A nanobody against a bacterial nuclear transport factor 2 family protein

Our starting design is a 116-residue nanobody that sits with its CDR3 against the helices and strands of its target, a bacterial nuclear transport factor 2 family protein, while CDR1 and CDR2 rest on the target's loops. All structures and binding effects here are computed, not measured.

The target is: MACHGLVTHRQHSLPGMPGAVSNRGPGHRWLKDSAPPMQSETSPALRVVREYLAALQAGVAGDDLARFFTPDAIQVELPNALNPGGQTSDLPAILSRSLQGRQVLASQTFEILGELAAGDNVAVEARWTGVLAIPLGALSAGAQMRAHFAMFFETREGLIHRQRNYDCFEKW

The starting binder is: QLQLVESGGGLVQAGGSMRLSCAASGSISGYYMGWHRQAPGKQRELVAAIFDGTIYYDDSVKGRFTISRDNTKNTVYLQMNSLKVEDTAVYYCARLDLYFGLDFYWGQGTQVTVSS

The predicted pose of the binder on its target:
């Protein structure tokens, strides 16, 4: 599933703040007319997470990914259909593994379905689509895989410090 | 870290048979396991794989090669029959860990040489 998947081992809570500008209903609870109309200002935490996912989609790998992480970052991938044992990776492993994934996927996309950010914490729900460069199980090269990701990030000074992924693969 | 060690390669006459083994230092149960090969001057190519109850064979080896696994021994096998000179390559065992990057753990490889 997520081909440049980076997983950290961490615990964090999910604050309830969407990252996208939402519908503005009537009443005072949601908006004030006295301020300039602004989209929610993107926190440094949300910015680095968005840029990281975009970099993965663009095929960035290896040392070029290091700029998104603290030197002591930890990624945790929870057990899932393609990795029954799960995985915990430190930064050297994150970078090394990202280089190898480009041989397996011809392309990938992240469709962001929801984002929550508060302080240094970010949660992202995304629909992932990967186009295979090789056969995988019953799927031929050129076929698509799909998954639903729940991704939880803790940042430190605008860099990803911990990440934990729940990768829900669609049946293929 | 997971280690994969291939064995069973060597020299064989065309038309002959050979069985490769891949011993894993950790669990292979539920993981994609595959055999890839790299002939001189060529890129590494997928030969056979087993995942989720499904087996894949490259068209060039269908009917001649059989992949199997023994999860209790953490071992994957490749039975190669009716070998051709074109099968000459270094054969690599791989476990696919699907971690955003669909990463492979590779063994060091075992040489298979088919003489005419």
């Amino acid at each position: 599933m997520a081909c440049h998947g980076l997983v950290t081992h961490r615990q964090h809570s999910l604050p309830g703040m969407p990252g996208a500008v939402s519908n503005r209903g009537p009443g005072h609870r949601w908006l004030k007319d006295s301020a300039p109309p602004m989209q929610s200002e993107t926190s440094p935490a949300l910015r680095v997470v968005r840029e990281y996912l975009a970099a993965l989609q663009a095929g960035v790998a290896g040392d070029d990914l290091a700029r998104f992480f603290t030197p002591d970052a930890i990624q945790v991938e929870l057990p899932n259909a393609l990795n029954p044992g799960g995985q915990t990776s430190d930064l050297p492993a994150i970078l090394s593994r990202s280089l190898q994934g480009r041989q397996v996927l011809a392309s990938q996309t992240f469709e962001i379905l929801g984002e929550l950010a508060a302080g240094d914490n970010v949660a992202v729900e995304a629909r992932w689509t990967g186009v295979l460069a090789i056969p995988l199980g019953a799927l031929s090269a050129g076929a698509q895989m799909r998954a639903h990701f729940a991704m939880f990030f803790e940042t430190r000074e605008g860099l990803i410090h911990r990440q934990r992924n729940y990768d829900c693969f669609e049946k293929w | 870290q997971l280690q994969l060690v291939e064995s069973g390669g060597g020299l064989v006459q065309a038309g002959g048979s050979m069985r490769l083994s891949c011993a894993a230092s950790g669990s292979i149960s539920g993981y994609y396991m595959g055999w890839h090969r790299q002939a001189p001057g060529k890129q590494r190519e997928l030969v056979a794989a087993i995942f989720d109850g499904t087996i894949y064979y490259d068209d060039s080896v269908k009917g001649r090669f059989t992949i199997s696994r023994d999860n209790t021994k953490n071992t994957v096998y490749l039975q190669m029959n009716s070998l051709k000179v074109e099968d000459t390559a270094v054969y690599y065992c791989a476990r696919l860990d699907l971690y955003f990057g669909l990463d492979f753990y590779w063994g060091q490889g075992t040489q298979v040489t088919v003489s005419s």

Numbering is sequential along each chain, not by an antibody scheme. On the binder, Tyr31 hydrogen-bonds to target Asn83 and the Gly85 backbone, and Asp103 forms a salt bridge with target Arg97. Binder Leu96, Leu102 and Phe104 gather around target Val104. Each step mutates the best binder so far, the incumbent, and is compared with it.

We begin with p.Phe100Thr, in CDR3, where the phenylalanine lies against target Phe149, Met151 and Asn165. Introducing it lowers the predicted affinity. The variant cannot be placed reliably, so its contacts offer no explanation.

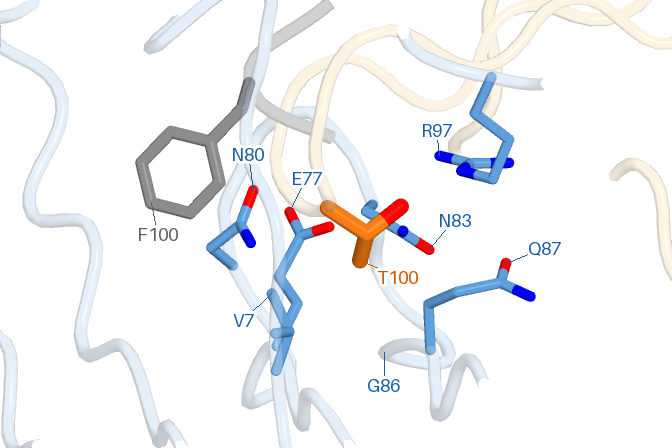
The p.Phe100Thr variant laid onto the earlier pose, with the old side chain gray, the new one orange, and target residues including Glu77, Asn80 and Arg97 blue. In every panel, a dashed line is a polar contact in that particular model; only those that persist from model to model count as bonds in the text.

Next is p.Ser29Gly/p.Tyr99Trp. Ser29, in CDR1, grazes target Pro84; Tyr99, in CDR3, hydrogen-bonds to target Gln75 and leans on Glu77. Our calculations indicate that the pair is roughly neutral toward complex formation, so the incumbent stays. Tryptophan keeps those contacts and adds target Val76, Arg97 and Asn165. Apparently, touching more surface need not help.

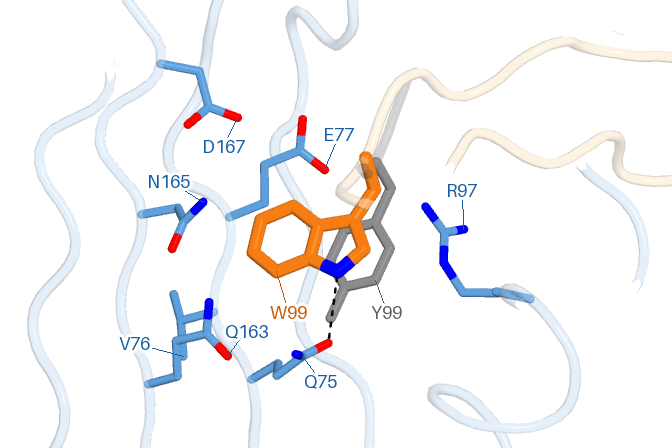
The p.Tyr99Trp mutation among target Gln75, Val76, Glu77, Arg97 and Asn165.

Now take p.Phe100Ile/p.Leu102Tyr, replacing the ring beside target Phe149 and a CDR3 leucine against target Val104 and Leu105. If you make both mutations, predicted binding goes down. No dependable pose emerges, and we cannot apportion the loss between them.

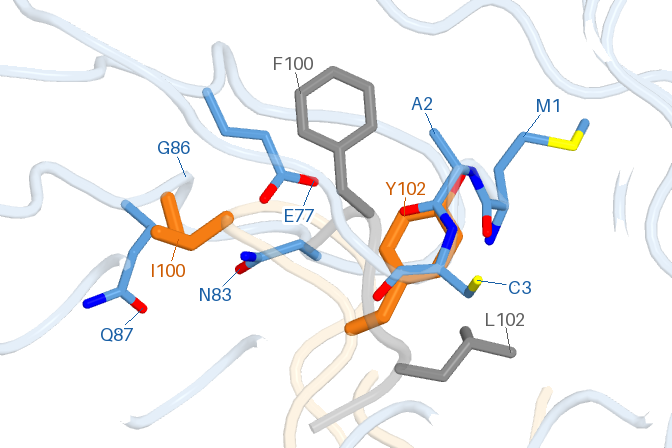
The p.Phe100Ile/p.Leu102Tyr variant laid onto the earlier pose, with target Glu77, Asn83 and Gln87.

With p.Phe100Arg, a long, charged side chain replaces that same ring by target Phe149 and Met151. Per the model, binding moves neither clearly up nor down, and we keep the incumbent. The pose shifts, leaving Arg100 just brushing target Leu82. Binder Tyr31 loses target Asn83 and Pro84, while binder Tyr32 and Leu46 gain target Ile134, and Phe104 gains a backbone hydrogen bond with target Gln100. These changes may offset one another.

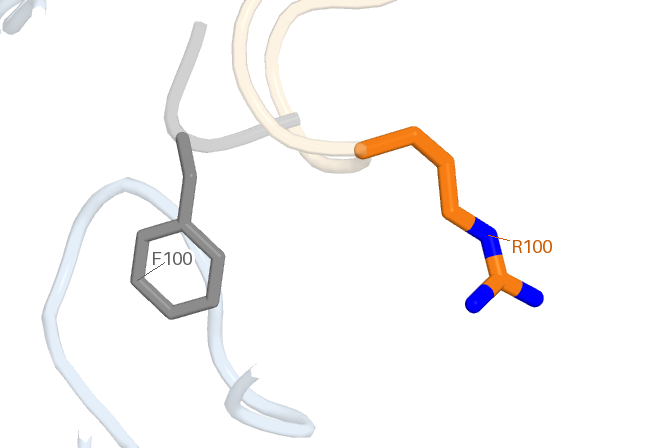
The p.Phe100Arg site, with the old binder laid onto the new pose and no target residue near enough to draw.

The mutation p.Leu102Met puts a more flexible side chain where leucine meets target Val104 and Leu105. In this variant, the modelled association is about as strong as in the incumbent, which stays. Methionine keeps both neighbours and reaches target Trp128, suggesting that either nonpolar chain suits this patch. Meanwhile, binder Phe100 trades target Asn165 for Tyr52, and binder Gly101 loses its backbone hydrogen bond.

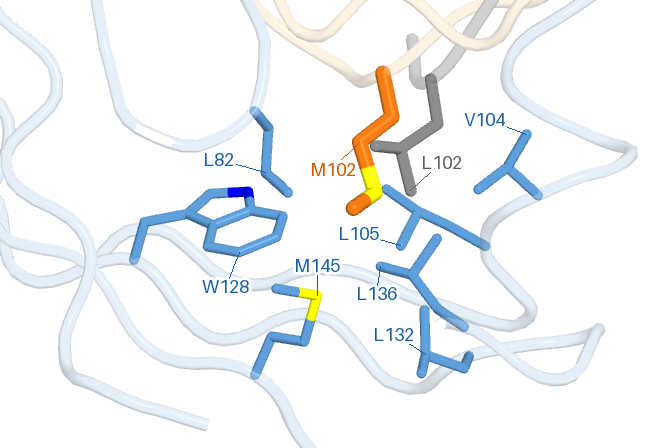
The p.Leu102Met mutation beside target Val104, Leu105 and Trp128.

Over in CDR1, p.Gly30Phe adds a ring where glycine lightly touches target Ala81 and Pro84. Introducing it lowers the computed affinity. The pose is uncertain; perhaps the loop needs glycine's small size or backbone freedom.

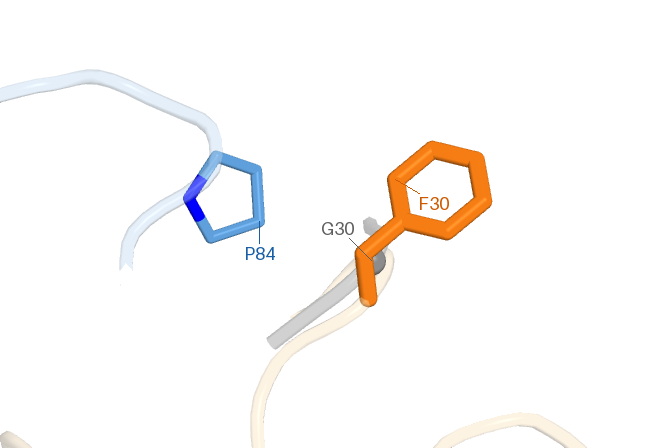
The p.Gly30Phe mutation near target Pro84.

In the same loop, p.Tyr32Phe removes the hydroxyl from a ring resting on target Leu136. Our calculations indicate that this disfavors complex formation. The hydroxyl seems to matter, but with no hydrogen bond to the target beforehand and no reliable pose afterward, the contacts don't say why.

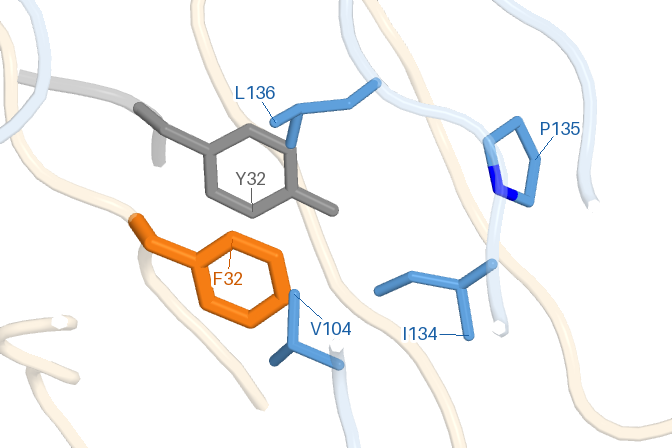
The p.Tyr32Phe mutation with target Val104, Ile134, Pro135 and Leu136.

Moving to CDR2, p.Phe51Ser puts a small polar residue in place of a ring touching target Leu82, Gly137 and Trp172. If you make it, predicted binding roughly stays put, and the incumbent remains. Without a trustworthy pose, that tolerance is unexplained and deserves caution.

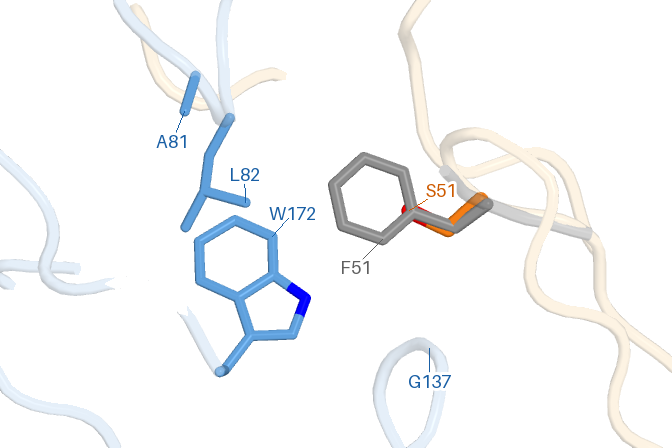
The p.Phe51Ser variant laid onto the earlier pose, with target Leu82, Gly137 and Trp172.

Back in CDR3, p.Gly101Trp replaces a glycine whose backbone hydrogen-bonds to that of the target's own Gly101. Per the model, binding moves downward. The variant's placement is unresolved, though so large a ring could plausibly crowd the target helix.

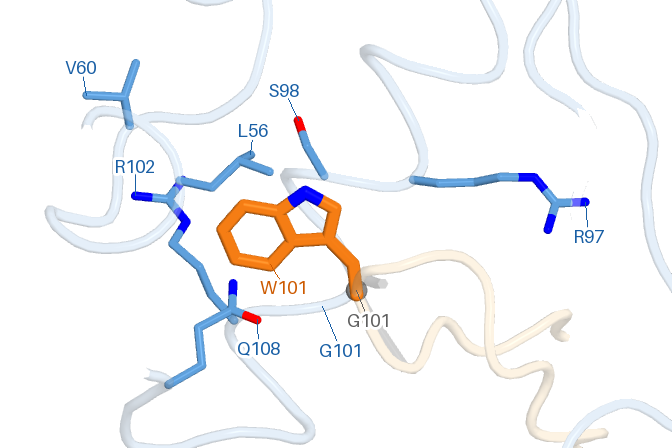
The p.Gly101Trp mutation with target Leu56, Arg97 and Gly101.

Then comes p.Leu96Val/p.Tyr99Arg, shortening the CDR3 leucine on target Val104 and replacing the tyrosine beside target Gln75 and Glu77. In this variant, the predicted association is weaker than in the incumbent. A positive charge near glutamate might look attractive, but we have no firm pose to inspect, and either mutation could be responsible.

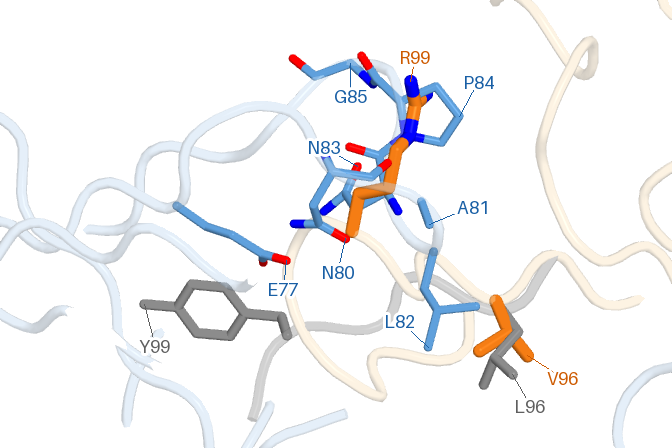
The p.Leu96Val/p.Tyr99Arg variant laid onto the earlier pose, with target Glu77, Asn80 and Leu82.

With p.Phe51Leu, the CDR2 ring against target Leu82, Gly137 and Trp172 becomes a branched nonpolar chain. Introducing it lowers the expected affinity, and the pose is again unsettled. Since serine is tolerated here, a simple loss of size or hydrophobicity doesn't explain this.

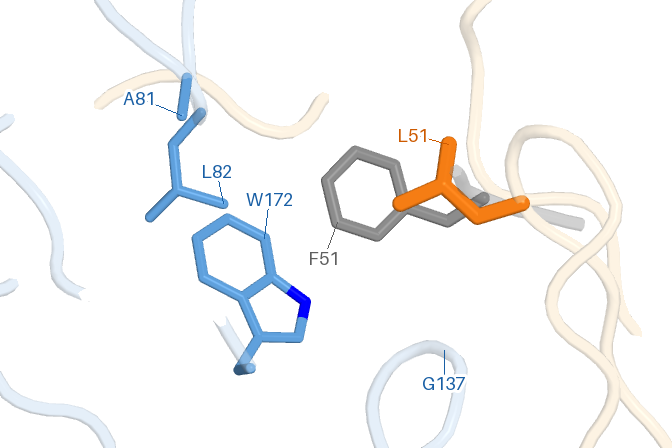
The p.Phe51Leu mutation with target Ala81, Leu82, Gly137 and Trp172.

The pair p.Phe51Tyr/p.Asp52Tyr adds a hydroxyl to that ring and replaces the neighbouring aspartate, which skims target Trp172. Our calculations indicate that it disfavors complex formation. Adjacent tyrosines may be too bulky here, but there is no reliable structure, and neither mutation is tested alone.

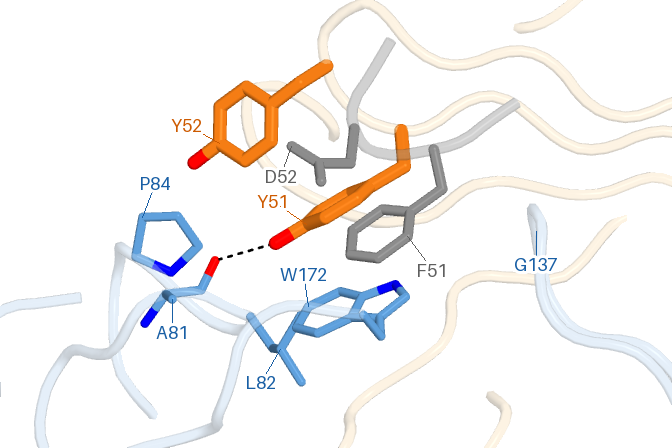
The p.Phe51Tyr/p.Asp52Tyr pair with target Leu82, Pro84, Gly137 and Trp172.

Now p.Asp97Gln removes a negative charge from CDR3, where the aspartate makes only glancing contact with target Asn83, Gln87 and Arg97. If you make it, predicted binding goes up, and this variant becomes the incumbent. Gln97 hydrogen-bonds to target Gln87, and the pose shifts: binder Leu98, Phe100 and Leu102 gain target Glu77, Tyr52 and Leu82, respectively, while the backbone bond between the two Gly101 residues goes. The longer, neutral amide probably reaches its partner more easily, though the repositioning may contribute too.

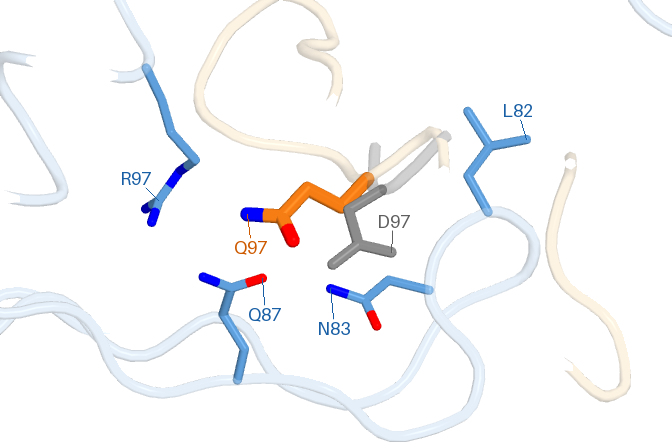
The p.Asp97Gln mutation with target Leu82, Asn83, Gln87 and Arg97.

On that background, p.Leu98Ser changes the next CDR3 residue, a leucine now lying against target Glu77 and Phe169. Per the model, binding moves sharply upward, and we carry the mutation forward. Ser98 hydrogen-bonds to target Glu77, which also gains a backbone hydrogen bond with binder Tyr99, and binder Asp52 bonds to target Trp172. Some packing is lost, that of Tyr99 on target Gln75 and of Phe100 on target Tyr52 and Phe110. The likely lesson is that a carboxylate is better served by a hydroxyl than by a hydrocarbon that screens it from water and offers no bond in return.

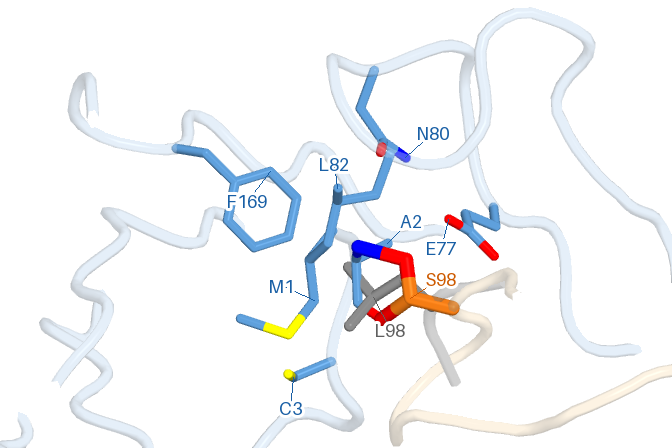
The p.Leu98Ser mutation with target Glu77, Asn80, Leu82 and Phe169.

Next, p.Tyr99Gly/p.Phe100Pro removes two aromatic rings from CDR3. Besides its backbone bond, Tyr99 rests on target Glu77 and Arg97, while Phe100 lies along target Gln75, Val76, Glu77, Gln163 and Asn165. In this variant, the modelled association is stronger than in the incumbent, so both mutations are kept. Gly99 makes a backbone hydrogen bond with target Arg97, and Pro100 nestles against target Leu56 and Gln75. Binder Ser98 adds a hydrogen bond to target Asn80 and a backbone bond with Arg97, and binder Gln97 settles against target Asn83. A flexible glycine beside a rigid proline may let the loop turn more snugly, but neither earns the credit alone.

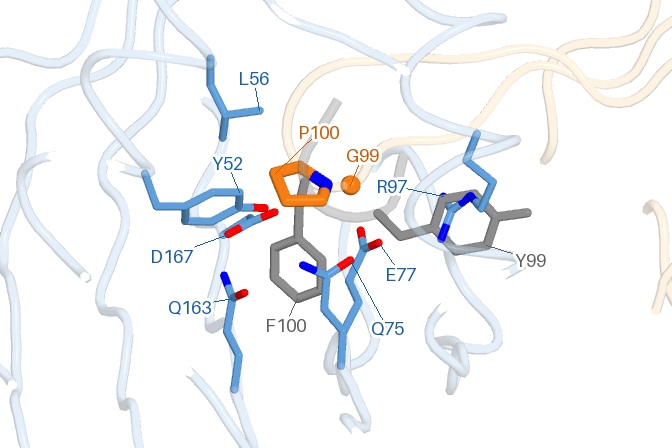
The p.Tyr99Gly/p.Phe100Pro pair with target Leu56, Gln75, Glu77 and Arg97.

The best design overall therefore carries p.Asp97Gln/p.Leu98Ser/p.Tyr99Gly/p.Phe100Pro. It is predicted to bind far better than the start, and its interface is modelled with confidence.

Its sequence is: QLQLVESGGGLVQAGGSMRLSCAASGSISGYYMGWHRQAPGKQRELVAAIFDGTIYYDDSVKGRFTISRDNTKNTVYLQMNSLKVEDTAVYYCARLQSGPGLDFYWGQGTQVTVSS

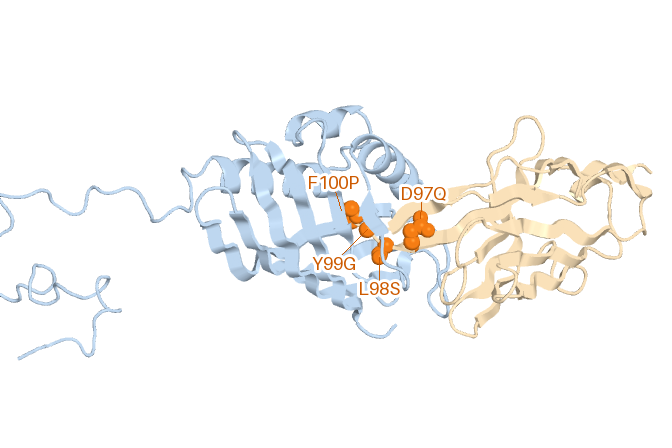
The whole final complex, with the target pale blue, the binder pale orange, and side chains that differ from the start as orange spheres.

So what does this target want? The predictions favor a compact stretch of CDR3 that satisfies its polar groups: a neutral amide at binder position 97, a small hydroxyl at 98 for target Glu77 and Asn80, and glycine with proline at 99 and 100, beside target Arg97 and Leu56.

Around that stretch, the favored design keeps nonpolar Leu96, Leu102 and Phe104 on target Val104, and acidic Asp103 paired with target Arg97. Binder Tyr31, Asp52, Tyr105 and Trp106 hydrogen-bond to target Asn83, Trp172, Gln87 and Gln100, respectively, though their individual worth is untested.

On the starting background, the predictions disfavor large rings in place of binder Gly30 or Gly101, phenylalanine at 32, leucine at 51 and threonine at 100. Above all, they favor giving target Glu77 a small hydrogen-bonding partner and keeping nonpolar bulk out of binder position 98.